The starting design was a nanobody with no well-defined position on its target, a carrier domain-containing protein from Nocardioidaceae.

The target sequence, possibly one domain of the full protein: MTIDTTEATLDRVGEAITDVIGPDHSAGTLTADTLLFGSLPELDSLALVELITVLEDRFGFEMDEDDINAEVFESVGSLAEYVGAQLG

The starting nanobody: QVKLQESGGGLVQPGGSLRLSCASSVPLGSMLFEGWYRQAPGKQRELVAGITLGIKTNYADSVKGRFTISRDDAKNTVFLQMNSLTTEDTAVYYCNAVFYEYDSWYDYWGQGTQVTVSS

All structures and outcomes here were computed from predicted interfaces rather than measured. Residues are numbered sequentially along each chain, without an antibody numbering scheme. Each candidate was built from and compared with the reference, the best design up to that point.

## Candidate 1

In CDR3, p.Tyr100Leu + p.Tyr102Gln + p.Asp103Val decreased predicted affinity. The loop gave up two aromatic rings and a negative charge, but neither version docked convincingly, so contacts could not explain the loss.

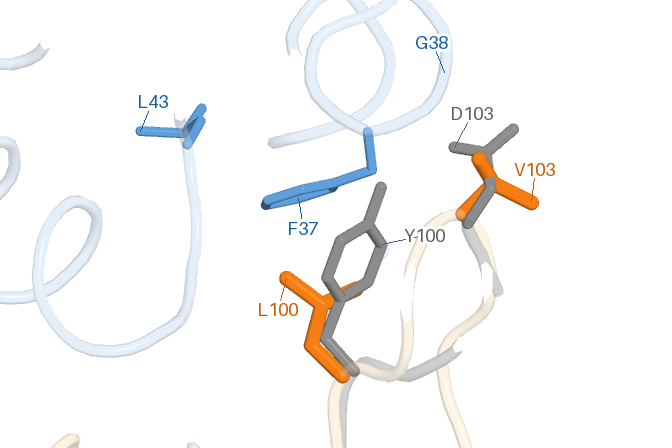
p.Tyr100Leu + p.Asp103Val near target Phe37 and Leu43, with the old binder laid onto the new pose, old side chains gray, new ones orange and target residues blue. Dashes in these pictures mark polar contacts in a single prediction; the discussion ignores those that don't recur across predictions.

## Candidate 2

The CDR2 changes p.Thr52Tyr + p.Leu53Asn + p.Asn58Arg were predicted to weaken binding. The nanobody's placement remained uncertain, leaving no reliable contacts to interpret. The starting design stayed the reference.

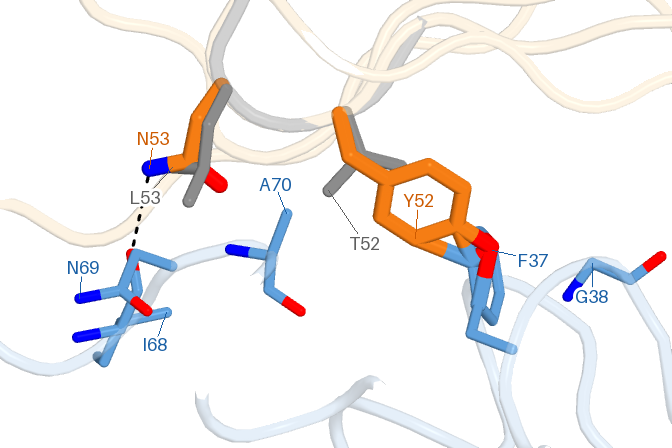
p.Thr52Tyr + p.Leu53Asn near target Phe37, Ile68 and Ala70, with the old binder laid onto the new pose.

## Candidate 3

With p.Thr52Ile + p.Lys56Phe + p.Glu101Arg, predicted affinity increased, and this became the reference. A defined pose emerged: binder Ile52 and Phe56 lay against target Phe37, with Phe56 also reaching target Ala70. Binder Arg101 only grazed target Glu65. Replacing polar and charged side chains with hydrophobic ones plausibly suited the patch around Phe37, though no change was tested alone.

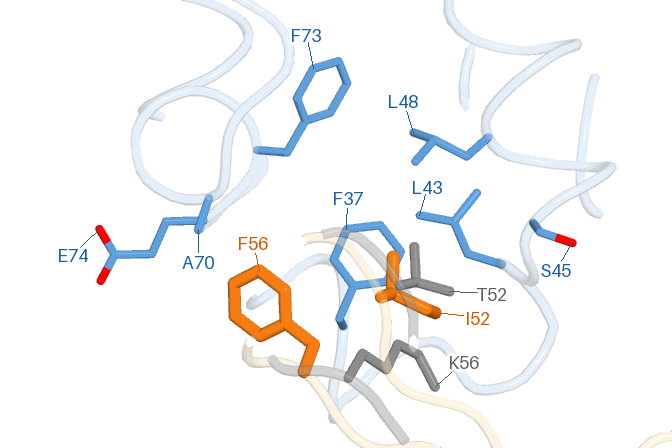
p.Thr52Ile + p.Lys56Phe beside target Phe37, Ala70 and Phe73.

## Candidate 4

Pairing p.Phe56Val + p.Asn96Thr brought a predicted loss. Binder Phe56 had covered target Phe37 and Ala70, while binder Asn96 had just brushed target Ser45. The pose now became uncertain, perhaps partly because valine lacks the ring's reach and flat surface.

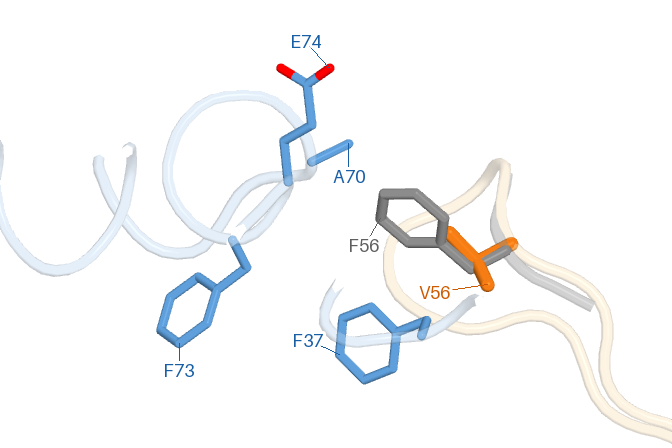
p.Phe56Val with target Phe37, Ala70 and Phe73.

## Candidate 5

Predicted affinity fell sharply with p.Phe33Ile + p.Leu53Pro + p.Phe56Tyr. Binder Phe33 had rested on target Ser45, and binder Leu53 had nestled among target Phe37, Leu48, Ile68, Asn69, Ala70 and Phe73. No dependable pose survived. Proline may have distorted CDR2, and tyrosine added a hydroxyl where Phe56 had met nonpolar partners.

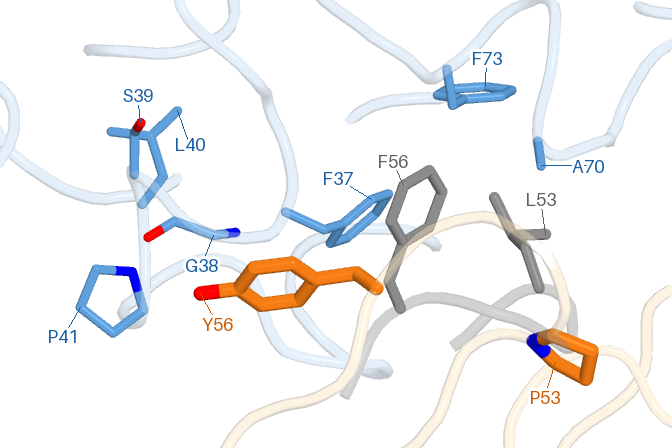
p.Leu53Pro + p.Phe56Tyr near target Phe37, Ala70 and Phe73, with the candidate laid onto the earlier pose.

## Candidate 6

The combination p.Tyr100Leu + p.Asp103Arg left predicted affinity about level and was not kept. Leucine preserved tyrosine's contacts with target Glu65 and Ile68. Binder Asp103 had sat near the similarly negative target Glu62; arginine instead lay against it, formed a salt bridge with target Glu56 and made hydrogen bonds to Met63 and Glu65. The smaller side chain at 100, or binder Leu53 losing touch with target Phe37, may have offset these additions.

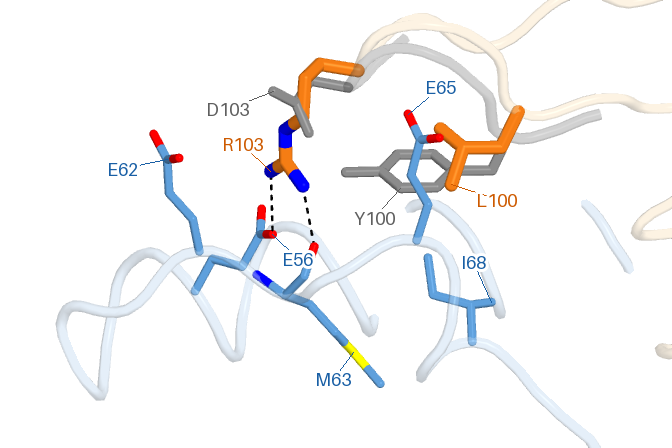
p.Tyr100Leu + p.Asp103Arg among target Glu56, Glu62, Glu65 and Ile68.

## Candidate 7

On its own, p.Phe33Ala in CDR1 was predicted to strengthen binding and was carried forward. Phenylalanine had pressed against target Ser45, which alanine scarcely reached. Less contact does not itself explain a gain, but the bulky ring may have crowded this small polar residue.

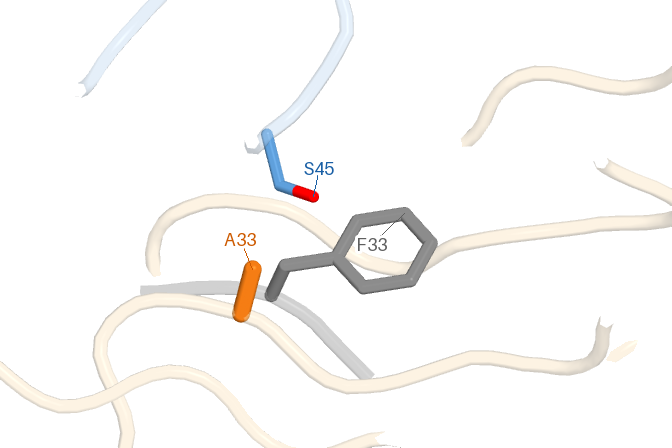
p.Phe33Ala next to target Ser45.

## Candidate 8

Next, p.Tyr102Arg + p.Asp103Arg produced a predicted gain and a new reference. Binder position 102 traded a faint contact with target Glu65 for one with Glu62. At 103, arginine removed the like-charge pairing with Glu62, lay along target Glu56 and Glu62, formed a salt bridge with Asp57 and hydrogen-bonded to the Phe61 backbone. Binder Leu32 also picked up target Val49. Positive charge probably suited this acidic surface, although neither arginine can take sole credit.

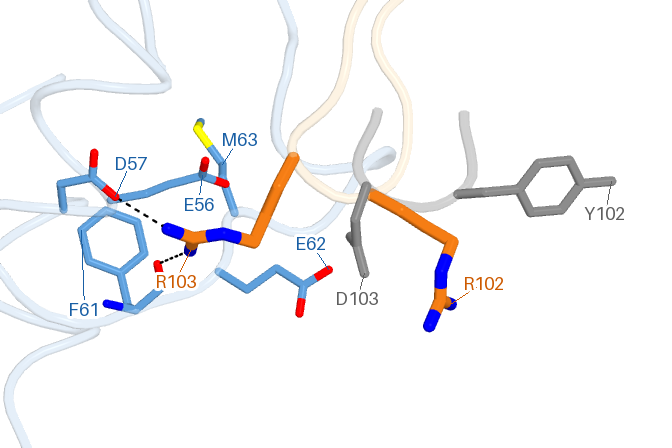
p.Tyr102Arg + p.Asp103Arg with target Glu56, Asp57, Phe61 and Glu62.

## Candidate 9

A large predicted loss followed p.Leu32Tyr + p.Phe56Gln. Binder Leu32 had met target Leu48 and Val49, and binder Phe56 had met target Phe37 and Ala70. Afterward, the nanobody could not be placed reliably. Both changes brought polar groups to hydrophobic contacts, a likely mismatch.

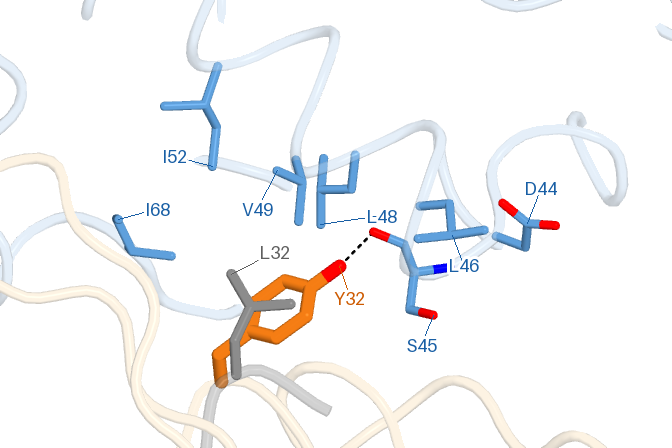
p.Leu32Tyr near target Ser45, Leu48 and Val49.

## Candidate 10

Together, p.Ile55Thr + p.Trp105His increased predicted affinity, and both were retained. Threonine touched target Ala70 more lightly than isoleucine had. Histidine kept tryptophan's contact with target Val49 but gave up Leu46. Both replacements were smaller and more polar, and their reduced contacts did not explain the improvement.

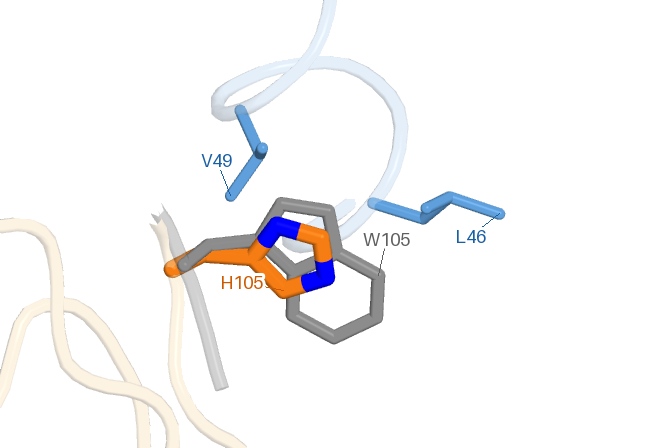
p.Trp105His beside target Leu46 and Val49.

## Candidate 11

The changes p.Phe56Met + p.Arg101Pro + p.His105Phe were predicted to weaken binding greatly. Methionine still reached target Phe37 and Ala70, and binder Phe105 added target Leu46. Proline, however, removed Arg101's salt bridge to target Glu65, and binder Tyr100 lost its packing and hydrogen bond with target Glu56. Proline may have reshaped CDR3 at a cost that new polar contacts from binder Arg102 and Arg103 could not repay.

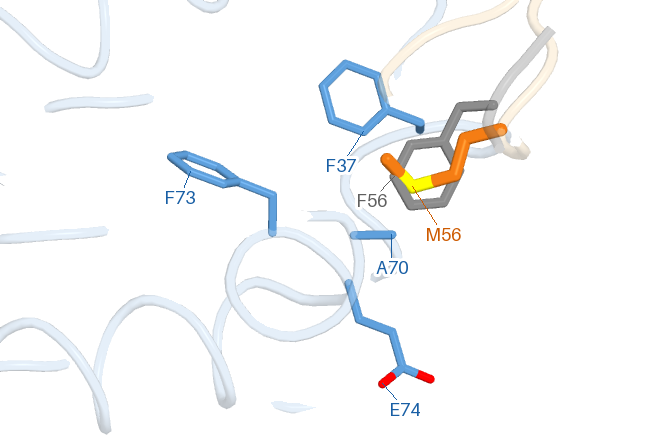
p.Phe56Met with target Phe37, Ala70 and Phe73.

## Candidate 12

With p.Ile52Phe + p.Leu53Gly, predicted affinity dropped steeply. Binder Ile52 had fitted against target Phe37, Asp44 and Ser45, while binder Leu53 occupied the pocket lined by target Leu48, Ile68 and Phe73. The candidate had no settled pose. Glycine would leave that pocket empty, and a ring at 52 may have been too bulky.

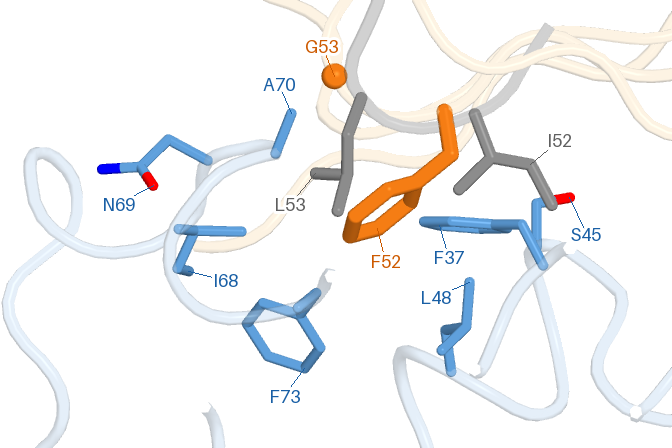
p.Ile52Phe + p.Leu53Gly among target Phe37, Leu48, Ile68 and Phe73.

## Candidate 13

Introducing p.Leu32Arg + p.Phe56Leu + p.Tyr100Lys caused a large predicted loss, and the docking became unclear. Binder Tyr100 had spanned target Val49, Ile52, Glu56 and Ile68, and binder Leu32 had lain on target Leu48 and Val49. Burying charges on these mostly nonpolar surfaces would probably be costly. The ring facing target Phe37 was gone too.

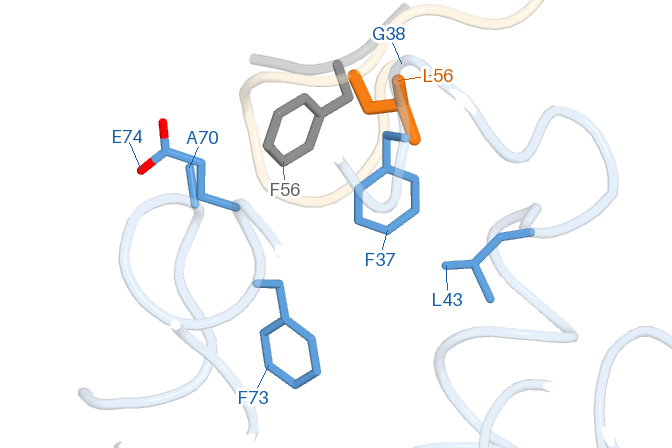
p.Phe56Leu near target Phe37 and Ala70, with the candidate laid onto the earlier pose.

## Candidate 14

In CDR2, p.Ile52Asp + p.Leu53Tyr + p.Phe56Tyr decreased predicted affinity substantially. The original side chains had covered the hydrophobic area around target Phe37, Leu48 and Ala70. Their replacements yielded no trustworthy pose, possibly because a carboxylate and two hydroxyls are harder to remove from water.

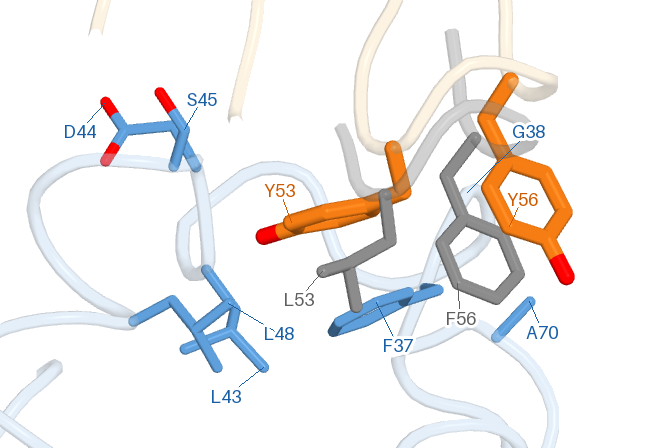
p.Leu53Tyr + p.Phe56Tyr with target Phe37, Leu48 and Ala70.

## Candidate 15

The set p.Asn58Gln + p.Val98Leu + p.Asp107Glu was predicted to strengthen binding and became the reference. Each side chain grew by one carbon. Binder Asn58 had skimmed target Asp44, whereas glutamine hydrogen-bonded to the target Leu43 backbone. Binder Val98 had hardly reached target Val49, whereas leucine settled against Ser45, Leu46 and Val49. Position 107 made no consistent contact either way, so extra reach at 58 and 98 seemed the likelier explanation.

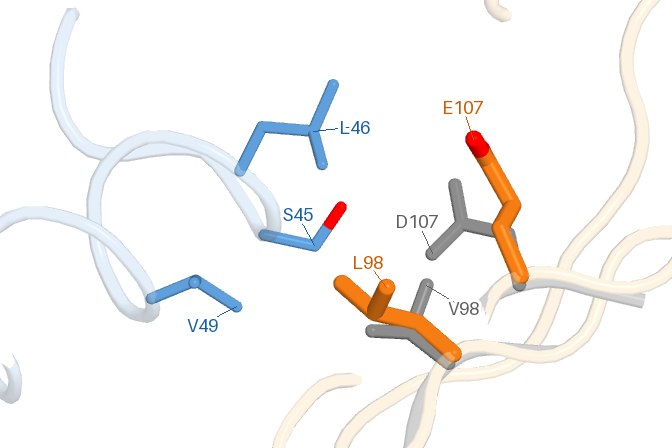
p.Val98Leu + p.Asp107Glu with target Ser45, Leu46 and Val49.

## Candidate 16

For p.Phe56Leu + p.Leu98Phe, the predicted loss was large. Binder Leu56 kept target Phe37 but lost Ala70, and binder Phe98 kept target Ser45 and Leu46 but lost Val49. Binder Tyr100 also stopped resting against target Glu56. Both replacements were hydrophobic, suggesting that shape mattered as well.

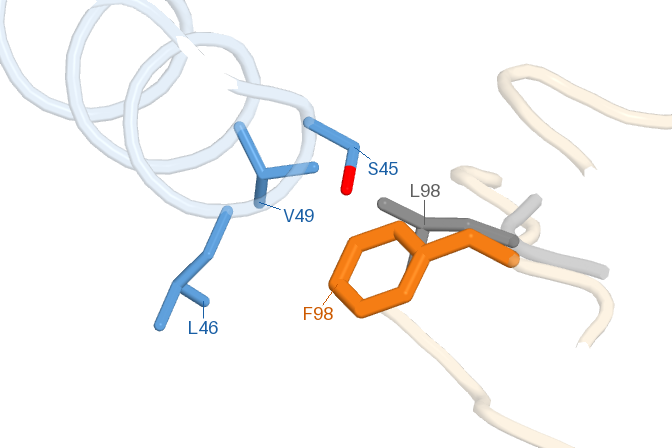
p.Leu98Phe beside target Ser45, Leu46 and Val49.

## Candidate 17

The single change p.Leu53Arg sharply decreased predicted affinity. Leucine had contacted target Leu48, Ile68, Asn69, Ala70 and Phe73; arginine held only Ile68, adding a hydrogen bond to its backbone. Binder Leu32 gained target Ile68, but binder Tyr100 and Arg101 lost their packing against target Val49 and Glu65, respectively. A hydrogen bond apparently could not replace a filled hydrophobic pocket.

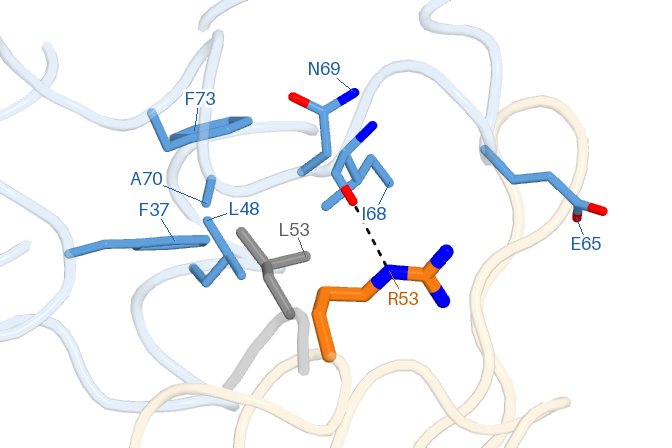
p.Leu53Arg among target Leu48, Ile68, Ala70 and Phe73.

## Candidate 18

Combining p.Leu98Phe + p.Arg101Met was predicted to weaken binding considerably. The ring at 98 again missed target Val49, and binder Ile52 lost target Ser45. Methionine stayed against target Glu65 but lacked arginine's complementary charge. A second loss with Phe98 hinted at a poor fit, though that change was never made alone.

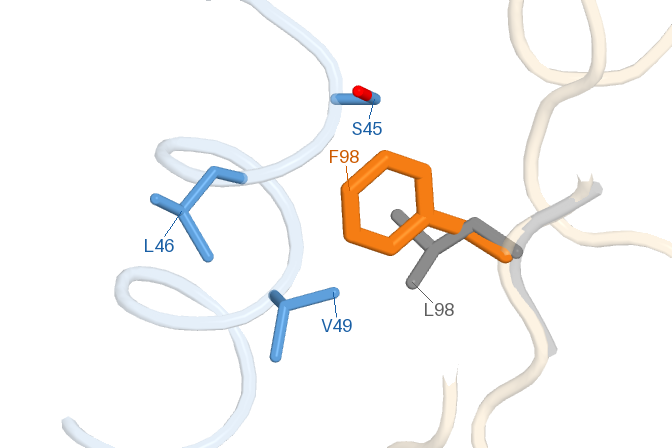
p.Leu98Phe with target Ser45, Leu46 and Val49.

## Candidate 19

By itself, p.Leu53Tyr gave a large predicted loss. Tyrosine kept all of leucine's partners and added target Phe37, while binder Tyr100 lost its packing against target Glu56. These contacts hardly accounted for so large a drop. The bigger ring may have strained the fit or buried its hydroxyl unfavorably.

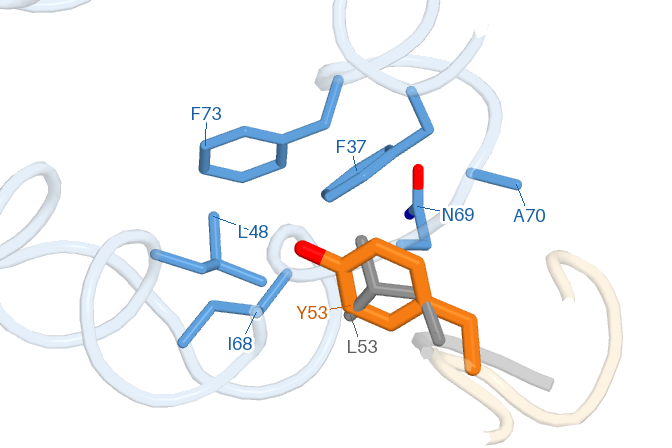
p.Leu53Tyr among target Phe37, Leu48, Ile68 and Phe73.

## What this target wants

Candidate 15 was the best design overall, with a confidently modelled interface and far higher predicted affinity than the start. It carried p.Phe33Ala + p.Thr52Ile + p.Ile55Thr + p.Lys56Phe + p.Asn58Gln + p.Val98Leu + p.Glu101Arg + p.Tyr102Arg + p.Asp103Arg + p.Trp105His + p.Asp107Glu.

Its sequence: QVKLQESGGGLVQPGGSLRLSCASSVPLGSMLAEGWYRQAPGKQRELVAGIILGTFTQYADSVKGRFTISRDDAKNTVFLQMNSLTTEDTAVYYCNALFYRRRSHYEYWGQGTQVTVSS

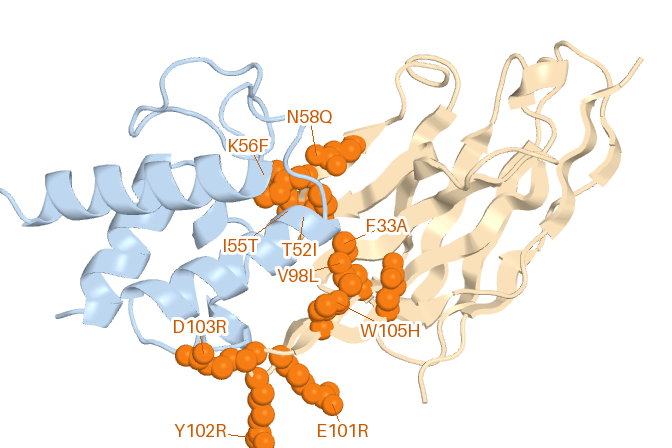
The final complex, with the target pale blue, the binder pale orange and side chains that differ from the start as orange spheres.

The predictions favored a closely fitted hydrophobic CDR2: Leu53 among target Leu48, Ile68 and Phe73, with binder Ile52 and Phe56 against target Phe37. Evidence was clearest for Leu53, where arginine and tyrosine each caused a large predicted loss alone. Every candidate replacing Phe56 also fared worse, though always alongside other changes. Nearby, binder Gln58 supplied a hydrogen bond to the target backbone.

Along the target helix bearing Leu46, Leu48 and Val49, the favored binder had leucines at 32 and 98, His105, and a small alanine at 33. Its Tyr100 combined nonpolar contact with a hydrogen bond to target Glu56. Facing the acidic Glu56, Asp57, Glu62 and Glu65, the predictions favored a positive CDR3, with Arg103 forming salt bridges.

They argued against charged or polar replacements at the binder's hydrophobic contacts, proline in the contacting loops, and large rings at 33, 53 and probably 98. A side chain's fit appeared to matter more than how many target residues it touched.